The target was small ribosomal subunit protein bS20 from Planctomycetota.

Target sequence: MAHTKSALKRHRQSEKRNLRNRIAKSSVKSQIKKTLAAIEAGDLAMAKEAFRLATQQLDKAAKNRTIHPNEASRRKSRIARRIAALKK

Starting nanobody, numbered sequentially along its chain: DVQLQESGGGSVQAGGSLTLSCTASGLDASYTKMGWYRQAPGKERELIATISPSGTITYKDSVQGRFIITRDNTGDNTKSTVTLQMNRLKPEDTAVYYCNTFNTKTYKVTWGQGTRVTVSS

A model of the two together, with the target as the first chain:
Amino acid sequence: MAHTKSALKRHRQSEKRNLRNRIAKSSVKSQIKKTLAAIEAGDLAMAKEAFRLATQQLDKAAKNRTIHPNEASRRKSRIARRIAALKK
Amino acid sequence: DVQLQESGGGSVQAGGSLTLSCTASGLDASYTKMGWYRQAPGKERELIATISPSGTITYKDSVQGRFIITRDNTGDNTKSTVTLQMNRLKPEDTAVYYCNTFNTKTYKVTWGQGTRVTVSS
Repeated sequence: MAHTKSALKRHRQSEKRNLRNRIAKSSVKSQIKKTLAAIEAGDLAMAKEAFRLATQQLDKAAKNRTIHPNEASRRKSRIARRIAALKK
Repeated sequence: DVQLQESGGGSVQAGGSLTLSCTASGLDASYTKMGWYRQAPGKERELIATISPSGTITYKDSVQGRFIITRDNTGDNTKSTVTLQMNRLKPEDTAVYYCNTFNTKTYKVTWGQGTRVTVSS
């Protein structure tokens, strides 16, 4: 038998965790794309709000180890510099 | 898909005027911000003017008072026309000028192919 009762429980929990991580990574990617689009369009207000949301998702993903904390920090720093460069 | 068609570029002497036009279709005018950008040779593309769905306008400081952006959404919500009246042109205004659309609901950006403006001294 390939699975015992304990093995089946661990398998279901692993599948739940994998799905959660895929959703979190996809959400982070989508929010970053929205932030970059608002920056490209020169919309400072929408860029700042989209960045706030992206920061929340990056910080959560780093805390949960869905992404490496250094990657989260690097992405936030690069985006913050681009937003700061938007001028009247 | 949004379709953009830019026109009105050309050559003019310093002090002259040009009017650029950008006709967009396949959009939702209620959520579409439109803008004009330019890129001079060897320079980065820069935002020069935007107009929101509600009509809020912004200008880059260097063109404020010389350039006038206007927008016409008359009739069909799937179409929008934006013009850029460029007055008192200077040689430093020489660039390829791009129109874009930004859907504020979906965050989708679409670019035109550009129209060249040359200002001779």

All structures and binding effects described here were computed, not measured.

The first candidate carried Tyr107Arg in the binder's CDR3 loop, where the tyrosine lay against target Lys34, Ala38 and Met46. The modelled interaction became far weaker, and the starting design remained the template, the best design so far. No reliable binding pose emerged. Arginine probably suited neither the nonpolar surface nor the positive charge of Lys34.

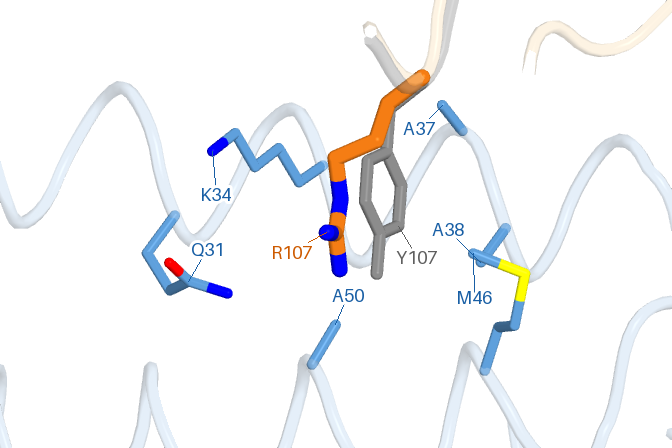
Tyr107Arg is overlaid on the template's pose, with the old side chain in gray, the new one in orange and target residues, including Lys34, Ala38 and Met46, in blue. Dashes in these pictures mark polar contacts in a single prediction; the text counts only contacts that most of the models share.

Phe102Tyr added a hydroxyl to a CDR3 ring that rested on target Ala37, Ala38, Ala41 and Met46. This greatly weakened the modelled interaction, and the binder could not be placed with confidence. Burying a hydroxyl among nonpolar side chains costs it its hydrogen bonds to water, which may explain the loss.

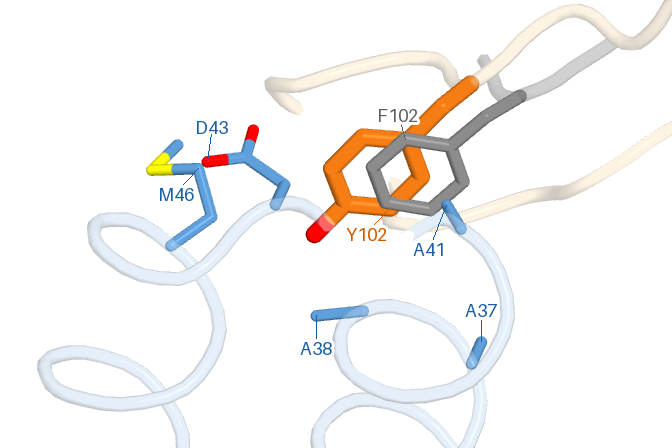
Phe102Tyr is shown with target Ala37, Ala38, Ala41, Asp43 and Met46.

In CDR1, Lys33Gln replaced a lysine that formed a salt bridge with target Asp43. The predicted interaction was much weaker, with no dependable pose. Glutamine is neutral, so losing the charge pair was a plausible contributor.

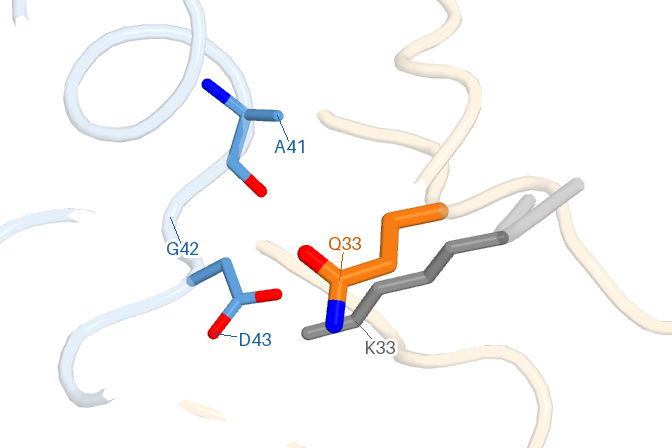
Lys33Gln appears beside target Ala41, Gly42 and Asp43.

Ser54Asp put a negative charge on a CDR2 position that had no lasting contact with the target. The modelled interaction grew stronger, and this candidate became the template. The aspartate made no lasting contact either, although binder Tyr107 now also reached target Ala50. The contacts offered no direct explanation for the gain.

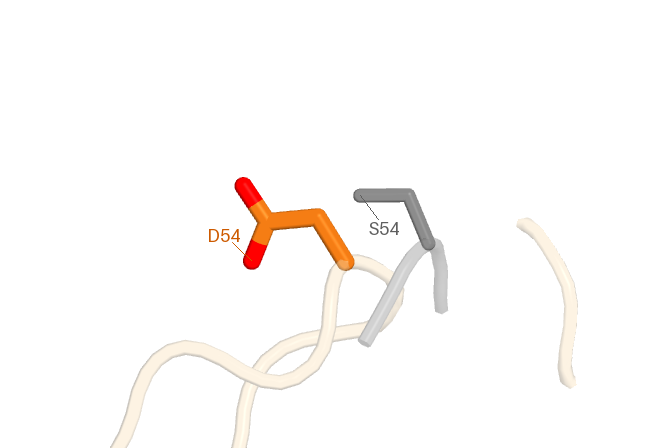
Ser54Asp is shown with no target residue near enough to draw.

The next candidate, Lys33Arg, exchanged the lysine facing target Asp43 for another positive residue. The modelled interaction weakened. Arginine lay against Asp43, formed a salt bridge with it and hydrogen-bonded to the target backbone at Ala41 and Gly42. Binder Tyr37 and Trp111 also gained hydrogen bonds, to the Ala41 backbone and target Glu40 respectively. These contacts did not account for the loss, a reminder that a busier interface need not be a better one.

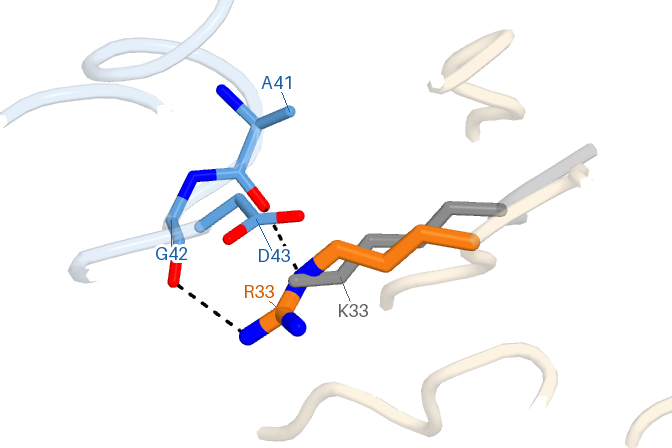
Lys33Arg is drawn with target Ala41, Gly42 and Asp43.

Val109Asp placed an acid in CDR3 where valine had touched target Ala37. A far weaker modelled interaction followed, without a trustworthy pose. Aspartate probably gave up a nonpolar contact while bringing negative charge close to target Glu40.

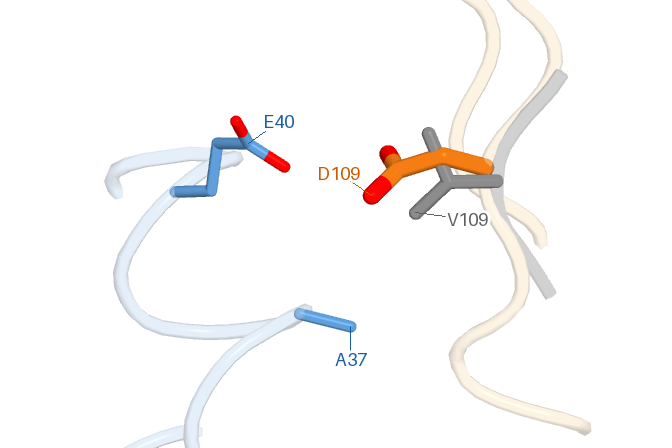
Val109Asp is overlaid on the template's pose near target Ala37 and Glu40.

Tyr107Arg was then tried on the template containing Asp54, in which the tyrosine met target Lys34, Ala38, Met46 and Ala50. Once again the modelled interaction was much weaker and the binder's position was uncertain. The repeat supported the idea that this patch disfavored a positive, flexible side chain.

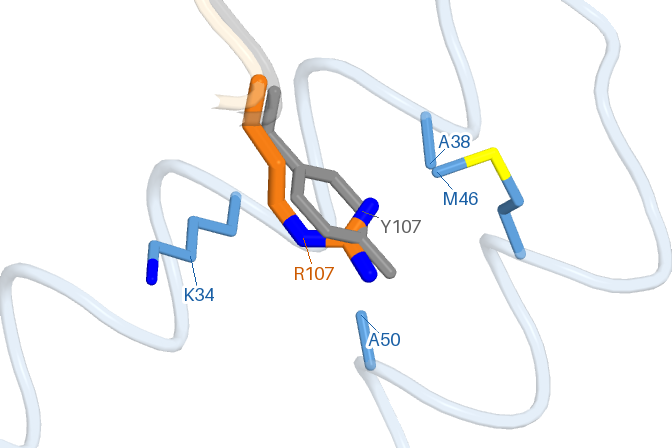
Tyr107Arg is superimposed on the template's pose beside target Lys34, Ala38, Met46 and Ala50.

Tyr107Phe removed only the hydroxyl from the same tyrosine, keeping the ring that covered those target residues. The predicted interaction weakened sharply. Phenylalanine retained Lys34, Ala38 and Met46 but no longer reached Ala50, while binder Lys33 settled against target Asp43. The shorter reach may have mattered on this template, though it was a small difference for so large a loss.

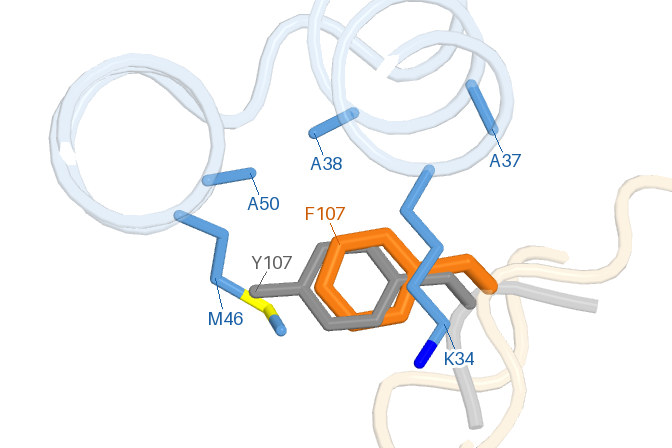
Tyr107Phe is shown among target Lys34, Ala37, Ala38, Met46 and Ala50.

Elsewhere in CDR3, Thr104Val swapped a hydroxyl for a methyl group on a residue touching target Met46. The modelled interaction came out weaker. Valine kept that contact, binder Tyr37 gained packing and a backbone hydrogen bond at target Ala41, and binder Trp111 gained a hydrogen bond to target Glu40. The contacts left the result unexplained, though position 104 may have preferred a side chain with a polar group.

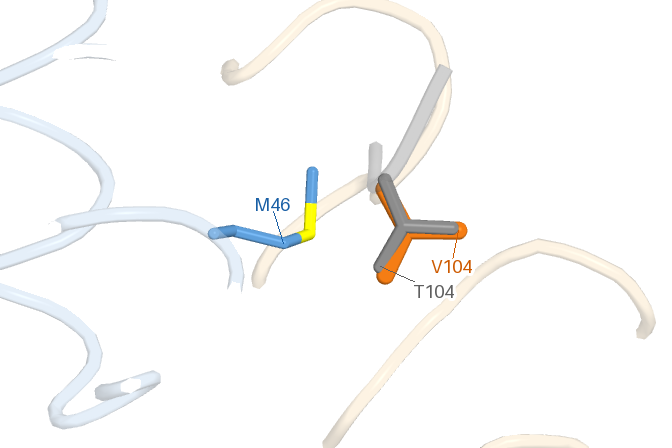
Thr104Val appears next to target Met46.

Val109Leu lengthened the nonpolar side chain that sat on target Ala37. This strengthened the modelled interaction, and Leu109 joined Asp54 in the template. Leucine held on to Ala37 and also lay against target Glu40. Its extra carbon probably let it cover more of the target helix, including the nonpolar stem of the glutamate.

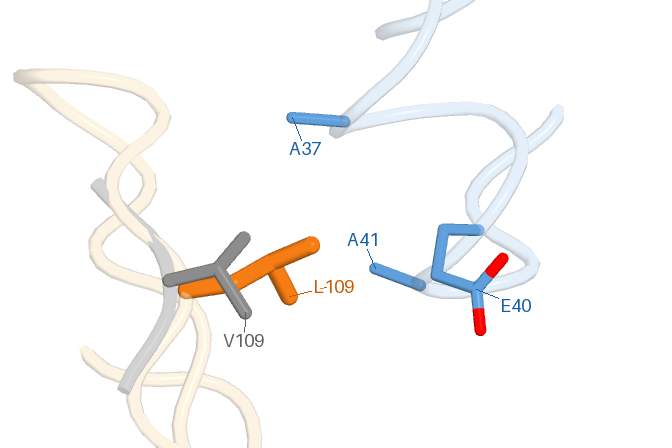
Val109Leu is drawn with target Ala37, Glu40 and Ala41.

With Lys33Ser, the lysine opposite target Asp43 gave way to a short, neutral residue. The result was a weaker modelled interaction. Serine hydrogen-bonded to Asp43, and contacts shifted elsewhere. Binder Tyr37 gained contact with target Ala41 and a hydrogen bond to the Gly42 backbone, binder Leu47 met target Leu86, and binder Tyr107 lost target Ala38 and Ala50. Since glutamine and arginine had also fallen short, the position seemed to favor lysine's particular combination of charge and shape.

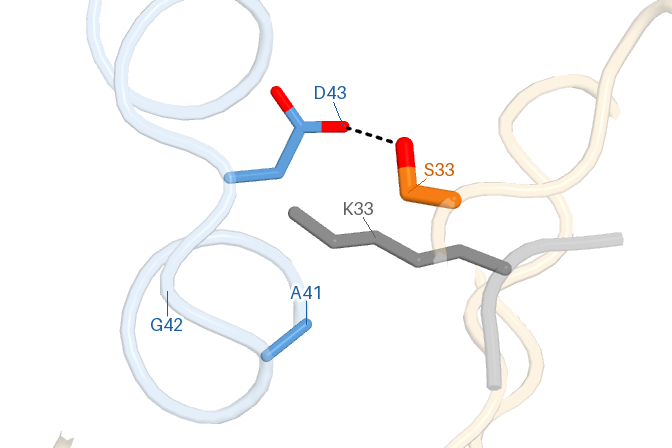
Lys33Ser is shown facing target Ala41, Gly42 and Asp43.

Thr104Arg introduced a long, positive side chain where threonine touched target Met46. The modelled interaction got stronger, so Arg104 was carried forward with Asp54 and Leu109. Arginine preserved the Met46 contact and added a salt bridge to target Asp43. Binder Lys33 also gained a hydrogen bond to the target's Gly42 backbone, and binder Phe102 reached Asp43. The likely advantage was that one side chain served both neighbors, offering a hydrocarbon stem to the methionine and a charged tip to the aspartate.

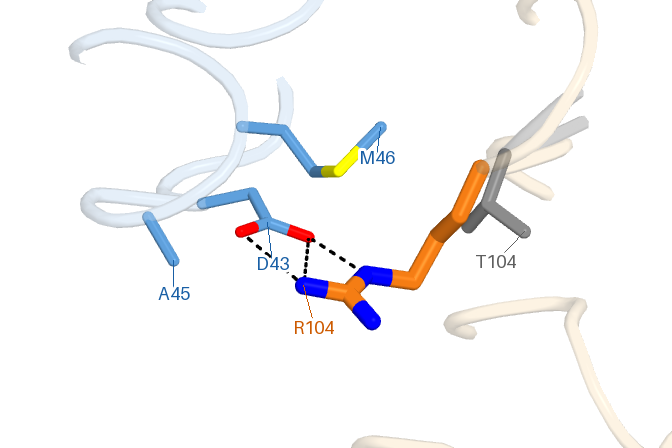
Thr104Arg appears with target Asp43, Ala45 and Met46.

Leu109Val restored the original residue where leucine spanned target Ala37 and Glu40. Against the new template, the modelled interaction was weaker. Valine touched only Ala37, suggesting that leucine's longer reach still helped with Arg104 present.

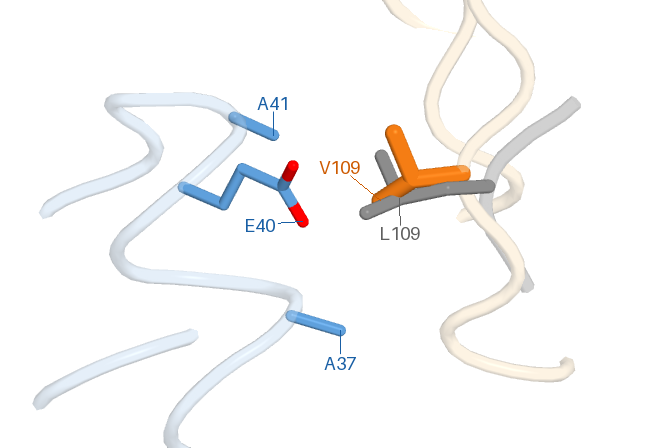
Leu109Val is shown beside target Ala37, Glu40 and Ala41.

Another candidate, Leu109Phe, offered an aromatic ring in place of the leucine on target Ala37 and Glu40. The predicted interaction lost strength. Phenylalanine kept both contacts and added target Ala41, but binder Phe102 lost its contact with target Asp43, and binder Trp111 no longer rested on Glu40. The larger ring may have won its extra surface by disturbing its neighbors.

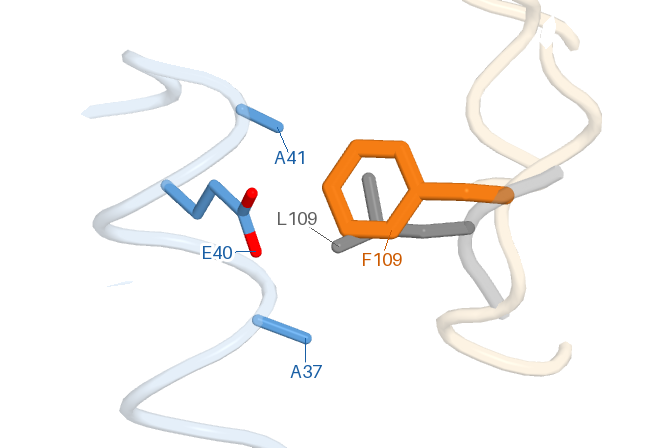
Leu109Phe is drawn against target Ala37, Glu40 and Ala41.

Thr106Ser trimmed a methyl group from a CDR3 residue that only grazed target Lys34. The modelled interaction was essentially unchanged, and the template kept its threonine. Serine made the same marginal contact, so the methyl group probably contributed little.

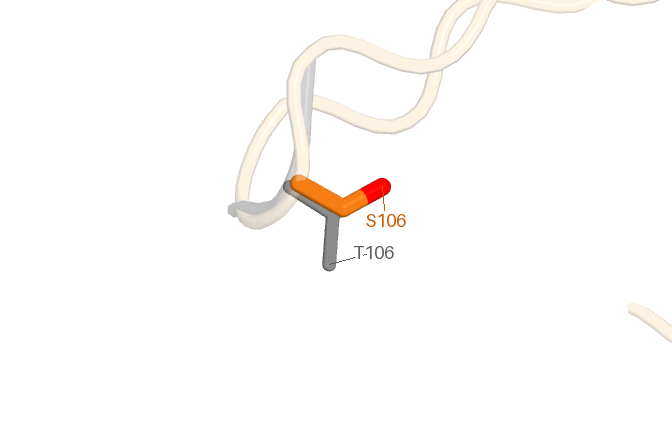
Thr106Ser is shown without target residues, as none lay close enough to draw.

Tyr107Phe was revisited with Leu109 and Arg104 in place, the tyrosine still covering target Lys34, Ala38, Met46 and Ala50. This time the modelled interaction held about level, and tyrosine stayed in the template. Phenylalanine kept all those contacts, including the one with Ala50 that it had lost earlier. The hydroxyl may have been dispensable when the ring alone could cover the patch. A replacement's effect could evidently depend on the template that received it.

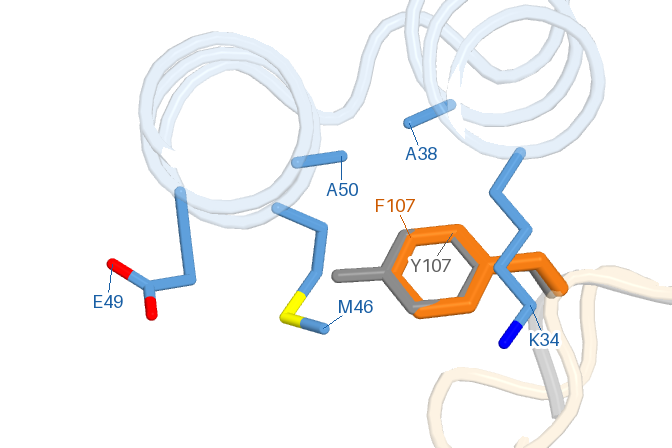
Tyr107Phe appears among target Lys34, Ala38, Met46, Glu49 and Ala50.

Phe102Leu substituted a smaller nonpolar side chain for the ring contacting target Ala37, Ala38, Ala41, Asp43 and Met46. The replacement weakened the modelled interaction. Leucine reached only Ala41 and Met46. Together with the tyrosine result, this suggested that the site needed both the breadth of a ring and an entirely nonpolar edge.

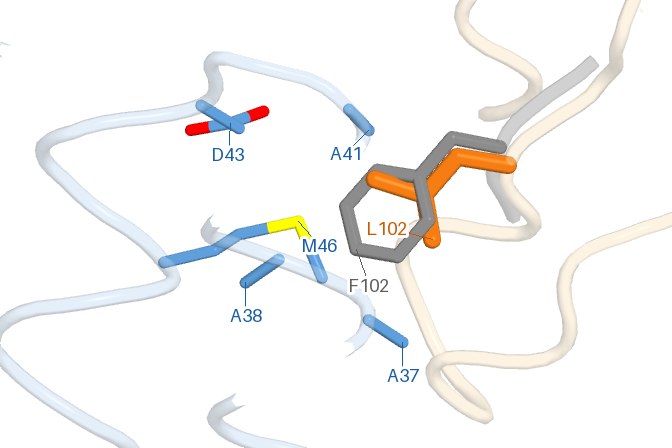
Phe102Leu is shown with target Ala37, Ala38, Ala41, Asp43 and Met46.

Tyr107Lys put a flexible, positive chain where the ring lay across target Lys34, Ala38, Met46 and Ala50. The modelled interaction became far weaker. The new lysine touched Lys34 and Met46 but missed both alanines. As with arginine, the probable causes were the loss of a flat packing surface and a like charge near Lys34.

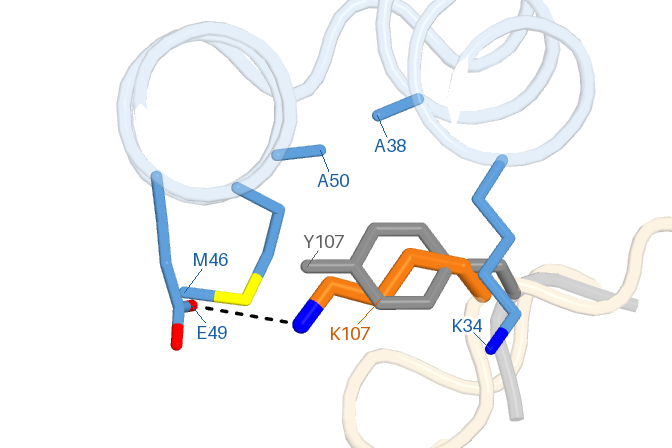
Tyr107Lys is drawn with target Lys34, Ala38, Met46, Glu49 and Ala50.

Leu109Glu brought an acid to the position where leucine touched target Ala37 and Glu40. A weaker modelled interaction resulted. Glutamate kept the Ala37 contact but set its negative charge close to Glu40. Repulsion was the likely cost, consistent with the earlier aspartate result.

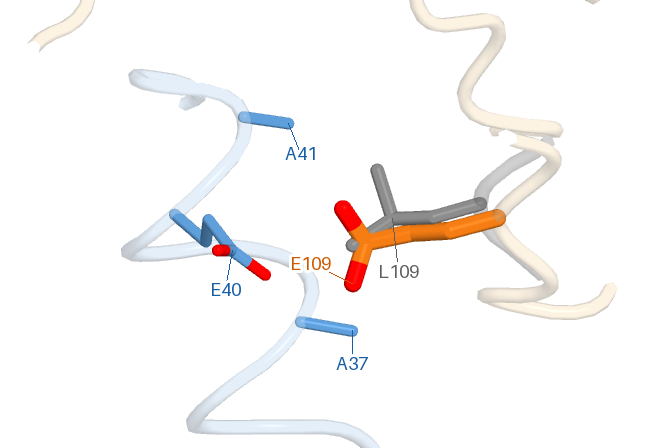
Leu109Glu appears beside target Ala37, Glu40 and Ala41.

The best design overall combined Ser54Asp, Thr104Arg and Val109Leu. Its modelled interaction was far stronger than that of the starting nanobody, and its interface was predicted with confidence.

Final sequence: DVQLQESGGGSVQAGGSLTLSCTASGLDASYTKMGWYRQAPGKERELIATISPDGTITYKDSVQGRFIITRDNTGDNTKSTVTLQMNRLKPEDTAVYYCNTFNRKTYKLTWGQGTRVTVSS

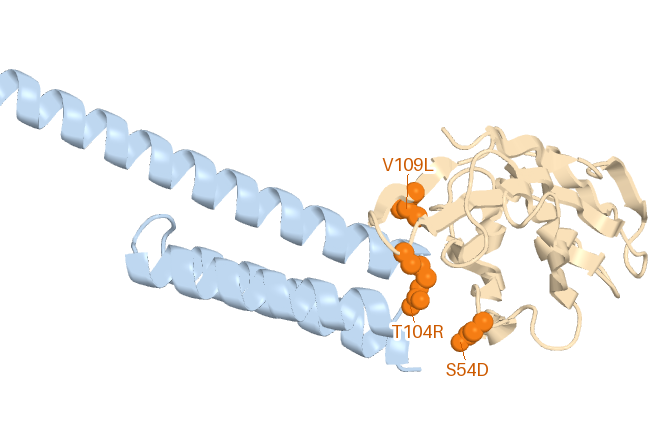
The whole final complex is shown with the target in pale blue, the binder in pale orange and the side chains from Ser54Asp, Thr104Arg and Val109Leu as orange spheres.

The predictions favored a binder whose CDR3 covered the target's helical patch of alanines and Met46 with well-fitted, largely nonpolar side chains. Binder position 102 did best with phenylalanine. Position 107 called for an aromatic ring, with tyrosine the safer choice because phenylalanine matched it on only one template. At position 109, leucine appeared to balance reach against crowding better than valine or phenylalanine.

Beside that patch, the predictions favored positive residues around the target's Gly42 and Asp43 loop. In the final model, binder Arg104 supplied the salt bridge to Asp43, while binder Lys33 lay against that aspartate and hydrogen-bonded to the Gly42 backbone. The binder's framework engaged target Glu40 through a hydrogen bond from Tyr37 to its backbone, a salt bridge from Arg45 and packing from Trp111, although none of these positions was varied. Binder Asp54 was favored for no clear structural reason.

The replacements to avoid, according to the predictions, were a positive residue at binder position 107, an acid at 109, tyrosine or leucine at 102, valine at 104, and glutamine, serine or even arginine in place of Lys33.